# Antibody Mutations Against Chloroplastic IF-2

The target is the tr-type G domain of chloroplastic translation initiation factor IF-2 from Guillardia theta.

Target sequence: RRAPIVTILGHVDHGKTTLLDKIRQTQIAQKEAGGITQKIAAYKVNVQYKNENRNIVFLDTPGHEAFSNMRSRGINVTDIVILLVAADDGVKPQTIEAINAIKAAKLPIIVAINKIDKDQANIEKVQQELSKYELIPESWGGQTPMIPISASQGTNIDSLLELILLMADIENY

Starting antibody Fv, with each chain numbered sequentially: VH: QVQLVQSGAEVKKPGASVKVSCKAFGYYFKLYPTHWVRQAPGQGLEWVGWIDPLLGDTNYAQKFQGRVTMTRDTSISTAYMELSRLRSDDTAVYYCARLGKKAGALDIWGQGTMVTVSS VL: DIQMTQSPSSVSASVGDRVTIACRASESIGKRLNWYQQRPGKAPQLLIYAASKLQSGVPSRFSGSGSGTDFTLTINSLQPEDFATYYCQQLSRGHMTFGGGTKLEIK

Backbone model:
């Protein structure tokens, strides 16, 4: 069973770099060389899960660049997409572009609602905005996992990593 | 075999508390919220609340806010519902049910736990 | 909370009849409306999800329709085992509600 390949997409300043940095600070991570990642920077992250060590590969490149390469080459190297939406800012133009790309590629998606530590954070409003694009939270009877996080404080990051691995087990990579 | 198995019937006096368990089999417990629904004798279905076992988040119907607590133990794939300050009108069958991935439907139901509150 | 109004509260019908049960939501819920069958002394069972899609194992004589606020469950060619109570249900914004139920009695 190979490591799931994960791409993080979202609007600028919604916390992609902060999330990747936090994961690298709290997990054993190695820059991945060769193979599917020769033209896209990637990191292999070792995560302890159910008393075993598992690996997740995170693609570390601007989100639109990763999707541009997938469309132009007809090759989908991503197994799971993390759609990052800031709880204090909501759905923005690059969020919409990411949603359209994910739907076109028919990829599994996890929504991470970031910046829940901010006073202006409004998770329910973000969920309502996302529902207009057919991303309906599981708690509302939809098919989209949505998890609140704070990348800057590390809140629920372990749970996000666990969710990625649970989805990988179901998809049987 | 996907199933939910609940704890046995309870008889309680007014003012007491009851804790009902719901053990999940055959699916990834952390990926599916567990809902609790009750049914008084001869009456319809009444939603009590739900728990998302991944983070332990809960949401309760307003009627039960302040009297119900839902918890879970992910190591044994078990959800719990505790109802305090019981009254005679809490007499009901209490069901746990799994929230499926389709349209907010409860696709797997436990067998029900009869809770009788009498003086 | 979204109120679910179900009608009729009871209906008496003969084997072979066509029975229609209505459910109305107090605000639009799209197609996120589900139907359950509960036989006496048993737990409810999912019958129809997403307004019109049959759950696995459900006979084709059951059908559902509707969108928005108005929904219908139809049973064609009623059978003796269809004696049960039927409930509609929705889940929106983390809160679930059921219709009041329709008791179907076979003459």
């Amino acid at each position: 069973r190979r490591a799931p390949i994960v791409t993080i997409l979202g609007h600028v300043d919604h916390g992609k770099t902060t999330l990747l940095d936090k994961i690298r600070q709290t997990q054993i991570a190695q820059k991945e060389a060769g193979g599917i990642t020769q033209k896209i920077a990637a990191y292999k992250v070792n995560v302890q899960y159910k008393n075993e060590n598992r690996n997740i590969v995170f693609l570390d490149t601007p989100g639109h660049e990763a999707f541009s390469n997938m469309r132009s080459r007809g090759i989908n190297v991503t197994d799971i997409v993390i759609l990052l939406v800031a709880a204090d800012d909501g759905v923005k133009p690059q969020t919409i572009e990411a949603i359209n790309a994910i739907k076109a590629a028919k990829l599994p998606i996890i929504v991470a609602i970031n910046k829940i530590d901010k006073d202006q954070a409004n998770i329910e409003k973000v969920q309502q905005e996302l529902s207009k694009y057919e991303l309906i939270p599981e708690s509302w009877g939809g098919q989209t996992p949505m998890i609140p996080i704070s990348a800057s404080q590390g809140t629920n990051i372990d749970s996000l990593l666990e969710l990625i691995l649970l989805m990988a087990d179901i998809e049987n990579y | 075999q996907v199933q939910l198995v609940q704890s046995g019937a309870e008889v309680k006096k007014p003012g007491a508390s009851v804790k009902v368990s719901c053990k999940a089999f055959g699916y990834y417990f952390k990926l599916y919220p567990t809902h609790w629904v009750r049914q008084a004798p001869g009456q319809g279905l009444e939603w009590v609340g739900w728990i998302d076992p991944l983070l332990g988040d809960t949401n309760y119907a307003q009627k039960f806010q302040g009297r119900v607590t839902m918890t879970r133990d992910t190591s044994i794939s078990t959800a719990y519902m505790e109802l305090s300050r019981l009254r005679s009108d809490d007499t009901a069958v209490y069901y746990c049910a799994r929230l499926g991935k389709k349209a907010g439907a409860l696709d797997i139901w436990g067998q029900g736990t009869m809770v009788t509150v009498s003086s | 909370d979204i109120q679910m109004t179900q009608s009729p509260s009871s209906v008496s019908a003969s084997v072979g009849d066509r029975v229609t049960i209505a459910c109305r939501a107090s605000e639009s819920i799209g197609k996120r409306l589900n139907w359950y069958q509960q036989r006496p002394g048993k737990a409810p069972q999912l019958l129809i999800y997403a307004a019109s899609k049959l759950q696995s194992g459900v006979p084709s004589r059951f059908s559902g329709s509707g969108s928005g606020t108005d929904f219908t469950l139809t049973i064609n060619s009623l059978q003796p085992e269809d004696f049960a109570t039927y409930y509609c249900q929705q889940l929106s914004r983390g809160h679930m509600t059921f219709g009041g139920g329709t008791k179907l009695e076979i003459k």

Every structure and binding outcome here comes from computation rather than experiment.

## Trial 1: VH K101H

Problem: Does VH K101H help, hurt or make no difference to predicted binding?

Solution: It hurts. This CDR-H3 mutation trades a long, positive lysine for a shorter, mostly neutral ring. Neither version has a reliable pose on the target, so no contact explains the drop. The starting design remains the incumbent, the best design so far.

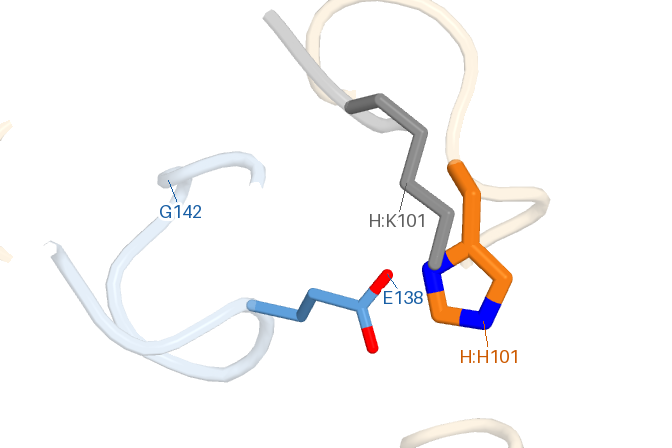
VH K101H near target E138 and G142, with the old side chain in gray, the new one in orange and target residues in blue. The close-ups each come from a single predicted structure, whose polar contacts are dashed; the text counts only contacts that most of the models share.

## Trial 2: VH K30L

Problem: Does VH K30L improve predicted binding to the target?

Solution: No, it makes predicted binding worse. Leucine puts a neutral, greasy side chain into CDR-H1. The lost charge may matter, but the antibody's placement is uncertain both before and after.

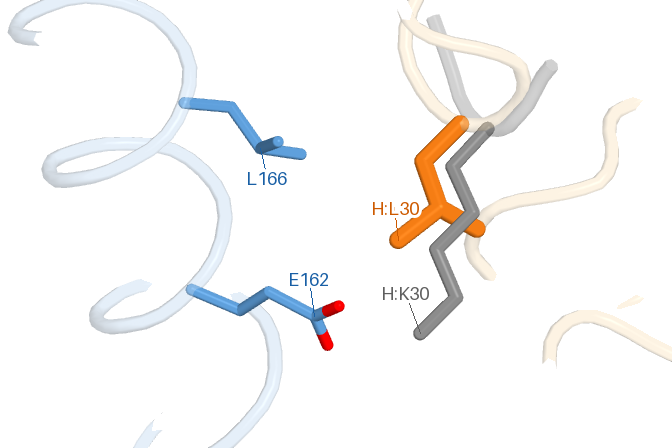
VH K30L beside target E162 and L166.

## Trial 3: VH A103G

Problem: Is VH A103G predicted to bind better than the incumbent, worse, or the same?

Solution: Worse. Glycine removes a methyl group and gives the CDR-H3 backbone more freedom. A floppier loop can cost more to order on binding, though without a settled pose that is only a guess.

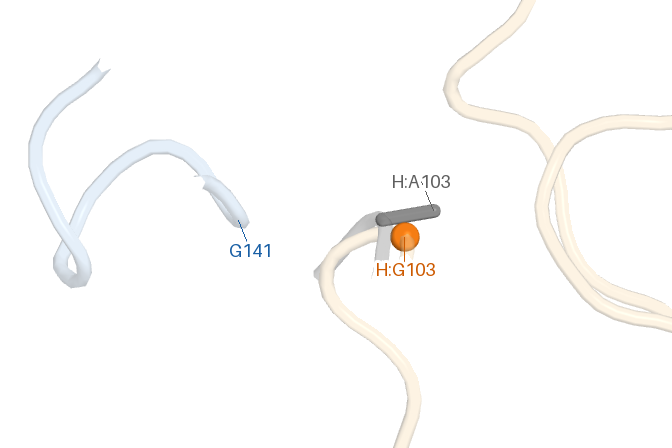
VH A103G with target G141.

## Trial 4: VH K101L

Problem: Does VH K101L sacrifice predicted binding strength?

Solution: Yes, predicted strength falls. Leucine, like histidine, shortens this CDR-H3 side chain and gives up its positive charge. The complex stays poorly defined, so there are no contacts to compare.

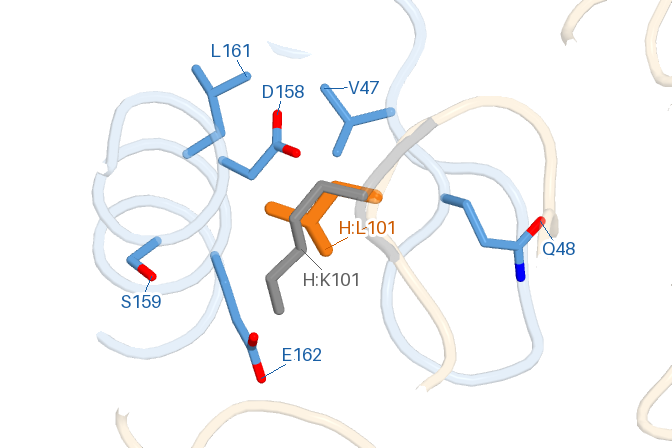
VH K101L with target Q48, D158, S159 and E162, the old binder laid onto the new pose.

## Trial 5: VH K30I

Problem: Which is expected to bind more strongly, VH K30I or the incumbent?

Solution: The incumbent is predicted to be stronger. Two hydrophobic replacements for this CDR-H1 lysine have now lost, which suggests a preference for charge or polarity. Neither design docks clearly enough to identify a partner.

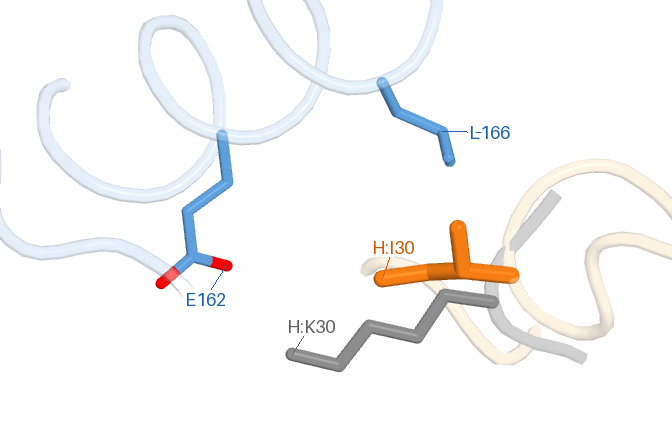
VH K30I beside target E162 and L166.

## Trial 6: VH Y28W

Problem: How does VH Y28W rate: helpful, harmful or neutral?

Solution: Harmful to predicted binding. Tryptophan keeps this CDR-H1 position aromatic, but enlarges the ring system and drops the hydroxyl. With both poses uncertain, the cause remains open.

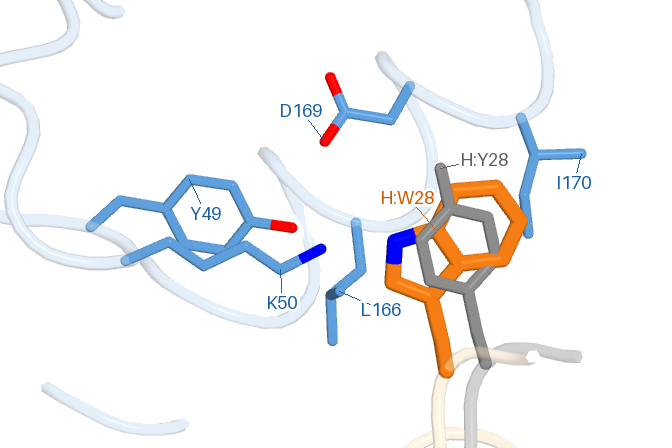
VH Y28W among target Y49, K50, L166, D169 and I170.

## Trial 7: VL L91W

Problem: Does VL L91W improve modelled binding?

Solution: No, modelled binding gets worse. Tryptophan adds considerable bulk to CDR-L3, and the antibody still finds no dependable placement that could explain the result. The starting design is still the incumbent.

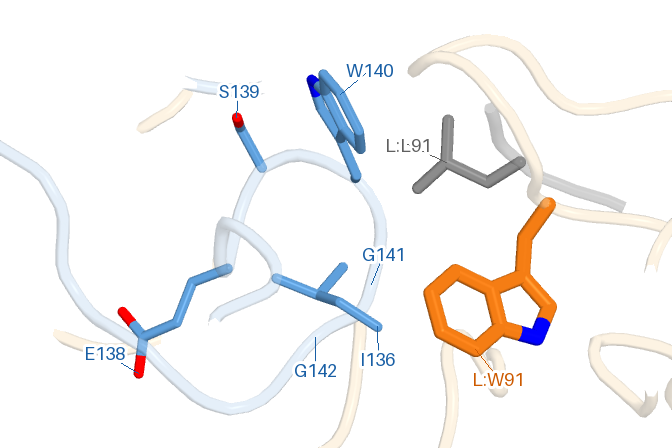
VL L91W with target E138, S139, W140 and G141.

## Trial 8: VH K101R

Problem: Is the VH K101R variant better, worse or the same as the incumbent for predicted binding?

Solution: Better. A well-defined pose appears where there was none, with VH R101 in CDR-H3 resting against target E138 and forming a salt bridge to it.

Lysine is also positive, so charge alone cannot explain the gain. Arginine reaches farther, and its flat guanidinium group can offer a carboxylate several hydrogen bonds. That plausibly sets it apart from lysine, histidine and leucine. VH K101R is carried forward.

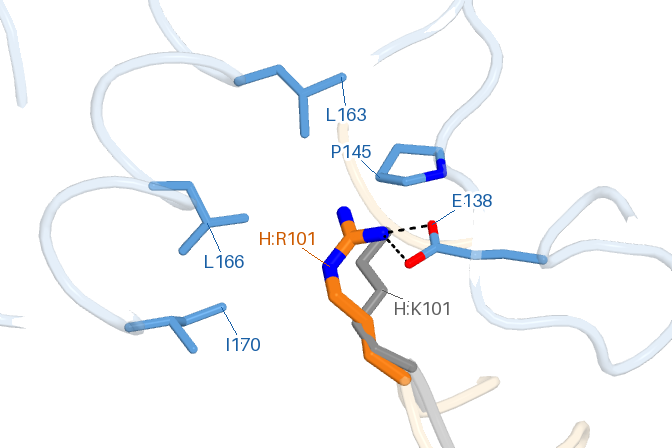
VH K101R with target E138, P145, L163, L166 and I170, the old binder laid onto the new pose.

## Trial 9: VL L91M

Problem: Does VL L91M give up predicted binding strength?

Solution: Yes, it does. In the incumbent, this CDR-L3 leucine sits against target W140 and G141. With methionine, the pose becomes uncertain again. Tryptophan also loses here, on the starting design, so leucine's compact, branched shape may matter more than hydrophobicity alone. Leucine stays.

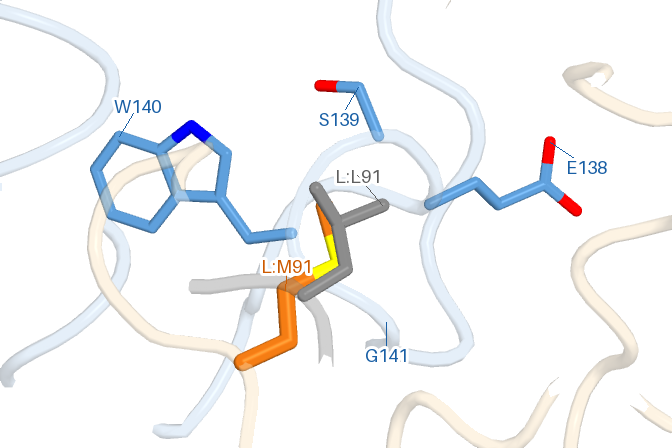
VL L91M beside target E138, S139, W140 and G141.

## Trial 10: VH K102R

Problem: Ranked against the incumbent, is VH K102R the stronger or the weaker predicted binder?

Solution: The variant is predicted to be far stronger. The CDR-H3 lysine has no consistent target contact, while arginine just grazes target I170. Elsewhere, VH L54 in CDR-H2 gains packing against target P148.

These small changes do not readily explain so large a gain, and the effect may be indirect, perhaps through loop shape. VH K102R joins VH K101R in the incumbent.

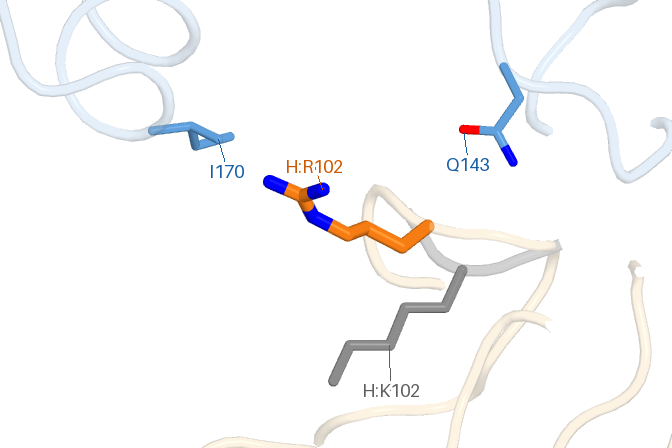
VH K102R with target Q143 and I170.

## Trial 11: VL R93L

Problem: Does VL R93L help, hurt or leave predicted binding unchanged?

Solution: It hurts. This CDR-L3 residue keeps its backbone hydrogen bond to the backbone of target W140, and leucine adds packing against that tryptophan. Meanwhile, VH L54 loses contact with target P148 and N156.

The contacts do not single out a cause, though arginine's charge may suit a surface with target E138 nearby. An extra local contact does not guarantee a better design, and arginine stays.

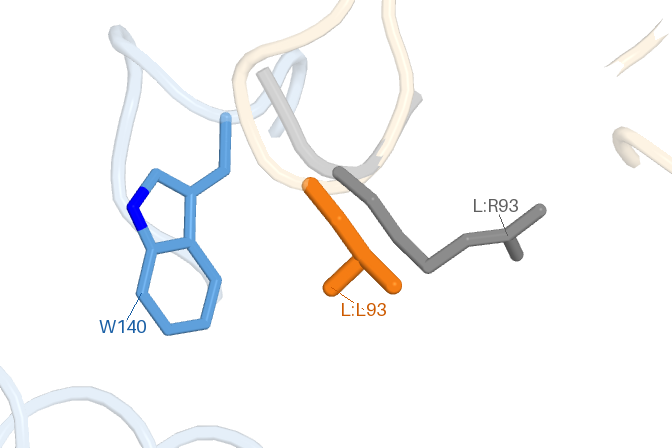
VL R93L beside target W140.

## Trial 12: VH R101N

Problem: Does VH R101N improve computed binding?

Solution: No, it makes computed binding far worse. The incumbent's arginine lies against target E138 and I170 and forms a salt bridge with that glutamate. With asparagine, there is no longer a trustworthy pose. Short and neutral, it probably cannot replace either the reach or the charge. Arginine, the best residue tried at this CDR-H3 position, is retained.

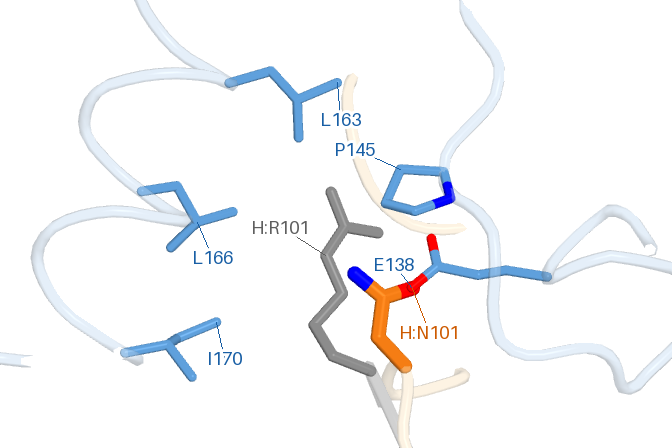
VH R101N with target E138, P145, L163, L166 and I170, the variant laid onto the incumbent's pose.

## Trial 13: VH K30L

Problem: With both CDR-H3 arginine mutations in place, is VH K30L better, worse or the same for predicted binding?

Solution: Far worse. This time the incumbent shows what the CDR-H1 lysine does: it forms salt bridges with target D158 and E162 and a hydrogen bond to target S159. A leucine side chain can make none of these, and the variant has no settled pose. A need for positive charge at this acidic patch would also fit the earlier leucine and isoleucine results. Lysine stays.

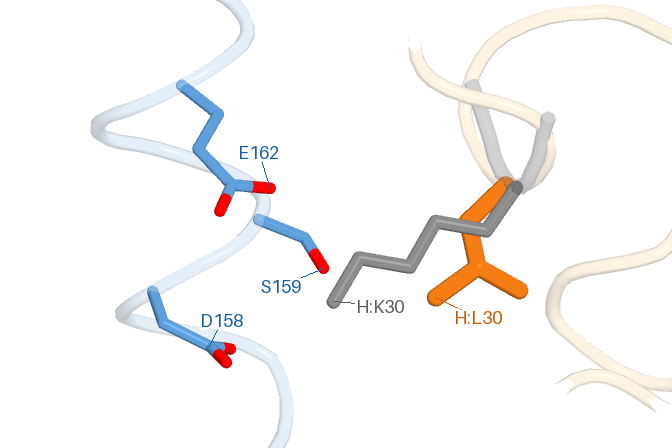
VH K30L with target D158, S159 and E162, the variant laid onto the incumbent's pose.

## Trial 14: VH L55V

Problem: Does VH L55V sacrifice predicted binding strength?

Solution: Yes, a great deal of it. Both leucine and valine at this CDR-H2 position press against target P148, so the contacts do not account for the loss. Valine is one carbon shorter and branches closer to the backbone, and may fill the space less well. The incumbent keeps leucine.

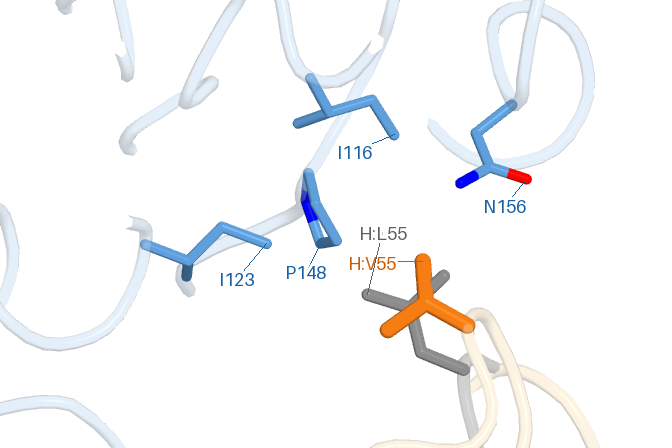
VH L55V among target I116, I123, P148 and N156.

## Trial 15: VH P33I

Problem: Which binds more strongly in the prediction, the incumbent or VH P33I?

Solution: The variant is predicted to be much stronger. Proline in CDR-H1 only brushes target S139, whereas isoleucine packs against it. The larger side chain probably closes a gap, and releasing proline's backbone constraint may also contribute.

VH L54 loses its contacts with target P148 and N156, just as with VL R93L, so those contacts appear dispensable. VH P33I is carried forward.

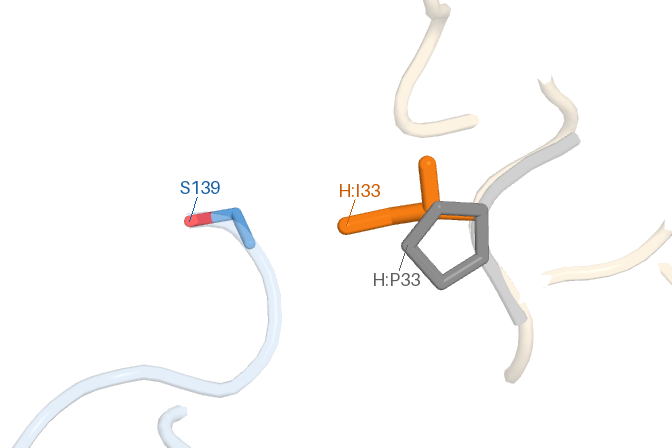
VH P33I beside target S139.

## Trial 16: VH L31I

Problem: How does VH L31I rate for predicted binding: helpful, harmful or neutral?

Solution: Very harmful. The CDR-H1 leucine nestles against target S159, E162 and L163. With isoleucine the pose shifts, and the residue meets target L166 and I170, farther along the helix. VH Y28 loses its packing with target Y49 and E162 and its hydrogen bond to the target K50 backbone.

New packing appears, with VH K30 on target E162, VH L54 on target L163 and VH L55 on target I147, but it evidently does not compensate. Moving the side chain's branch point seems enough to upset the fit, and the incumbent stands.

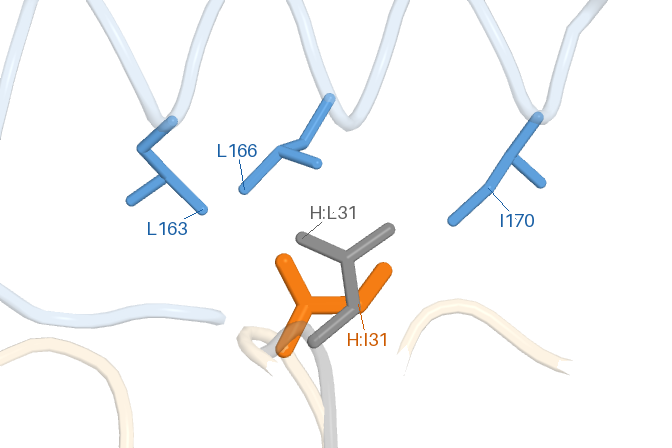
VH L31I with target L163, L166 and I170, the old binder laid onto the new pose.

## The resulting design: VH P33I + VH K101R + VH K102R

The best design overall carries these three mutations. It has a confidently modelled interface and is predicted to bind far better than the start.

Final sequence: VH: QVQLVQSGAEVKKPGASVKVSCKAFGYYFKLYITHWVRQAPGQGLEWVGWIDPLLGDTNYAQKFQGRVTMTRDTSISTAYMELSRLRSDDTAVYYCARLGRRAGALDIWGQGTMVTVSS VL: DIQMTQSPSSVSASVGDRVTIACRASESIGKRLNWYQQRPGKAPQLLIYAASKLQSGVPSRFSGSGSGTDFTLTINSLQPEDFATYYCQQLSRGHMTFGGGTKLEIK

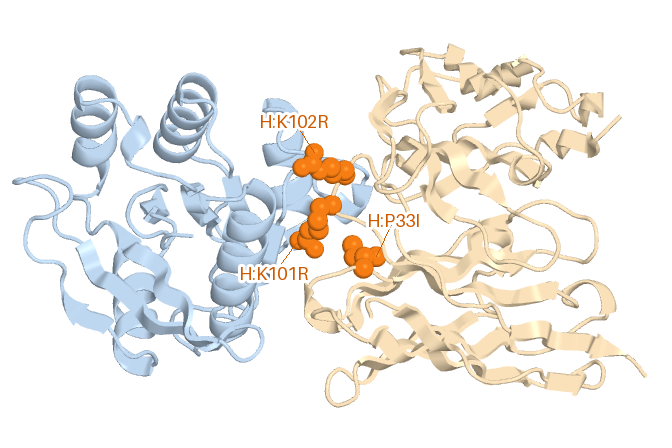
The whole final complex, with the target in pale blue, the binder in pale orange and the side chains that differ from the start as orange spheres.

## What this target wants from a binder

The predictions favor positive side chains at two acidic sites: arginine at VH 101 for target E138, and lysine at VH 30 for target D158 and E162. They also strongly favor arginine over lysine at VH 102, although direct contacts do not explain why.

Around those charges, they favor hydrophobic residues of particular shapes. These are isoleucine at VH 33 against target S139, leucine at VH 31 against target S159, E162 and L163, leucine at VH 55 against target I116 and P148, and leucine at VL 91 against target W140 and G141.

Two residues hydrogen-bond to the target's backbone: VL R93 at target W140, and VH Y28 at target K50, where the tyrosine also packs against target Y49 and E162. Further packing comes from VH Y32 on target L166, VH W50 on target S139 and VH L54 on target I147, though no trial tests alternatives at those three positions.

The predictions argue against removing the charge at VH 30, VH 101 or VL 93. Tryptophan at VH 28 or VL 91 and glycine at VH 103 also fare worse, though only the starting design tests them. Even conservative swaps deserve caution, since VH L31I, VH L55V and VL L91M all keep a hydrophobic side chain and all weaken predicted binding.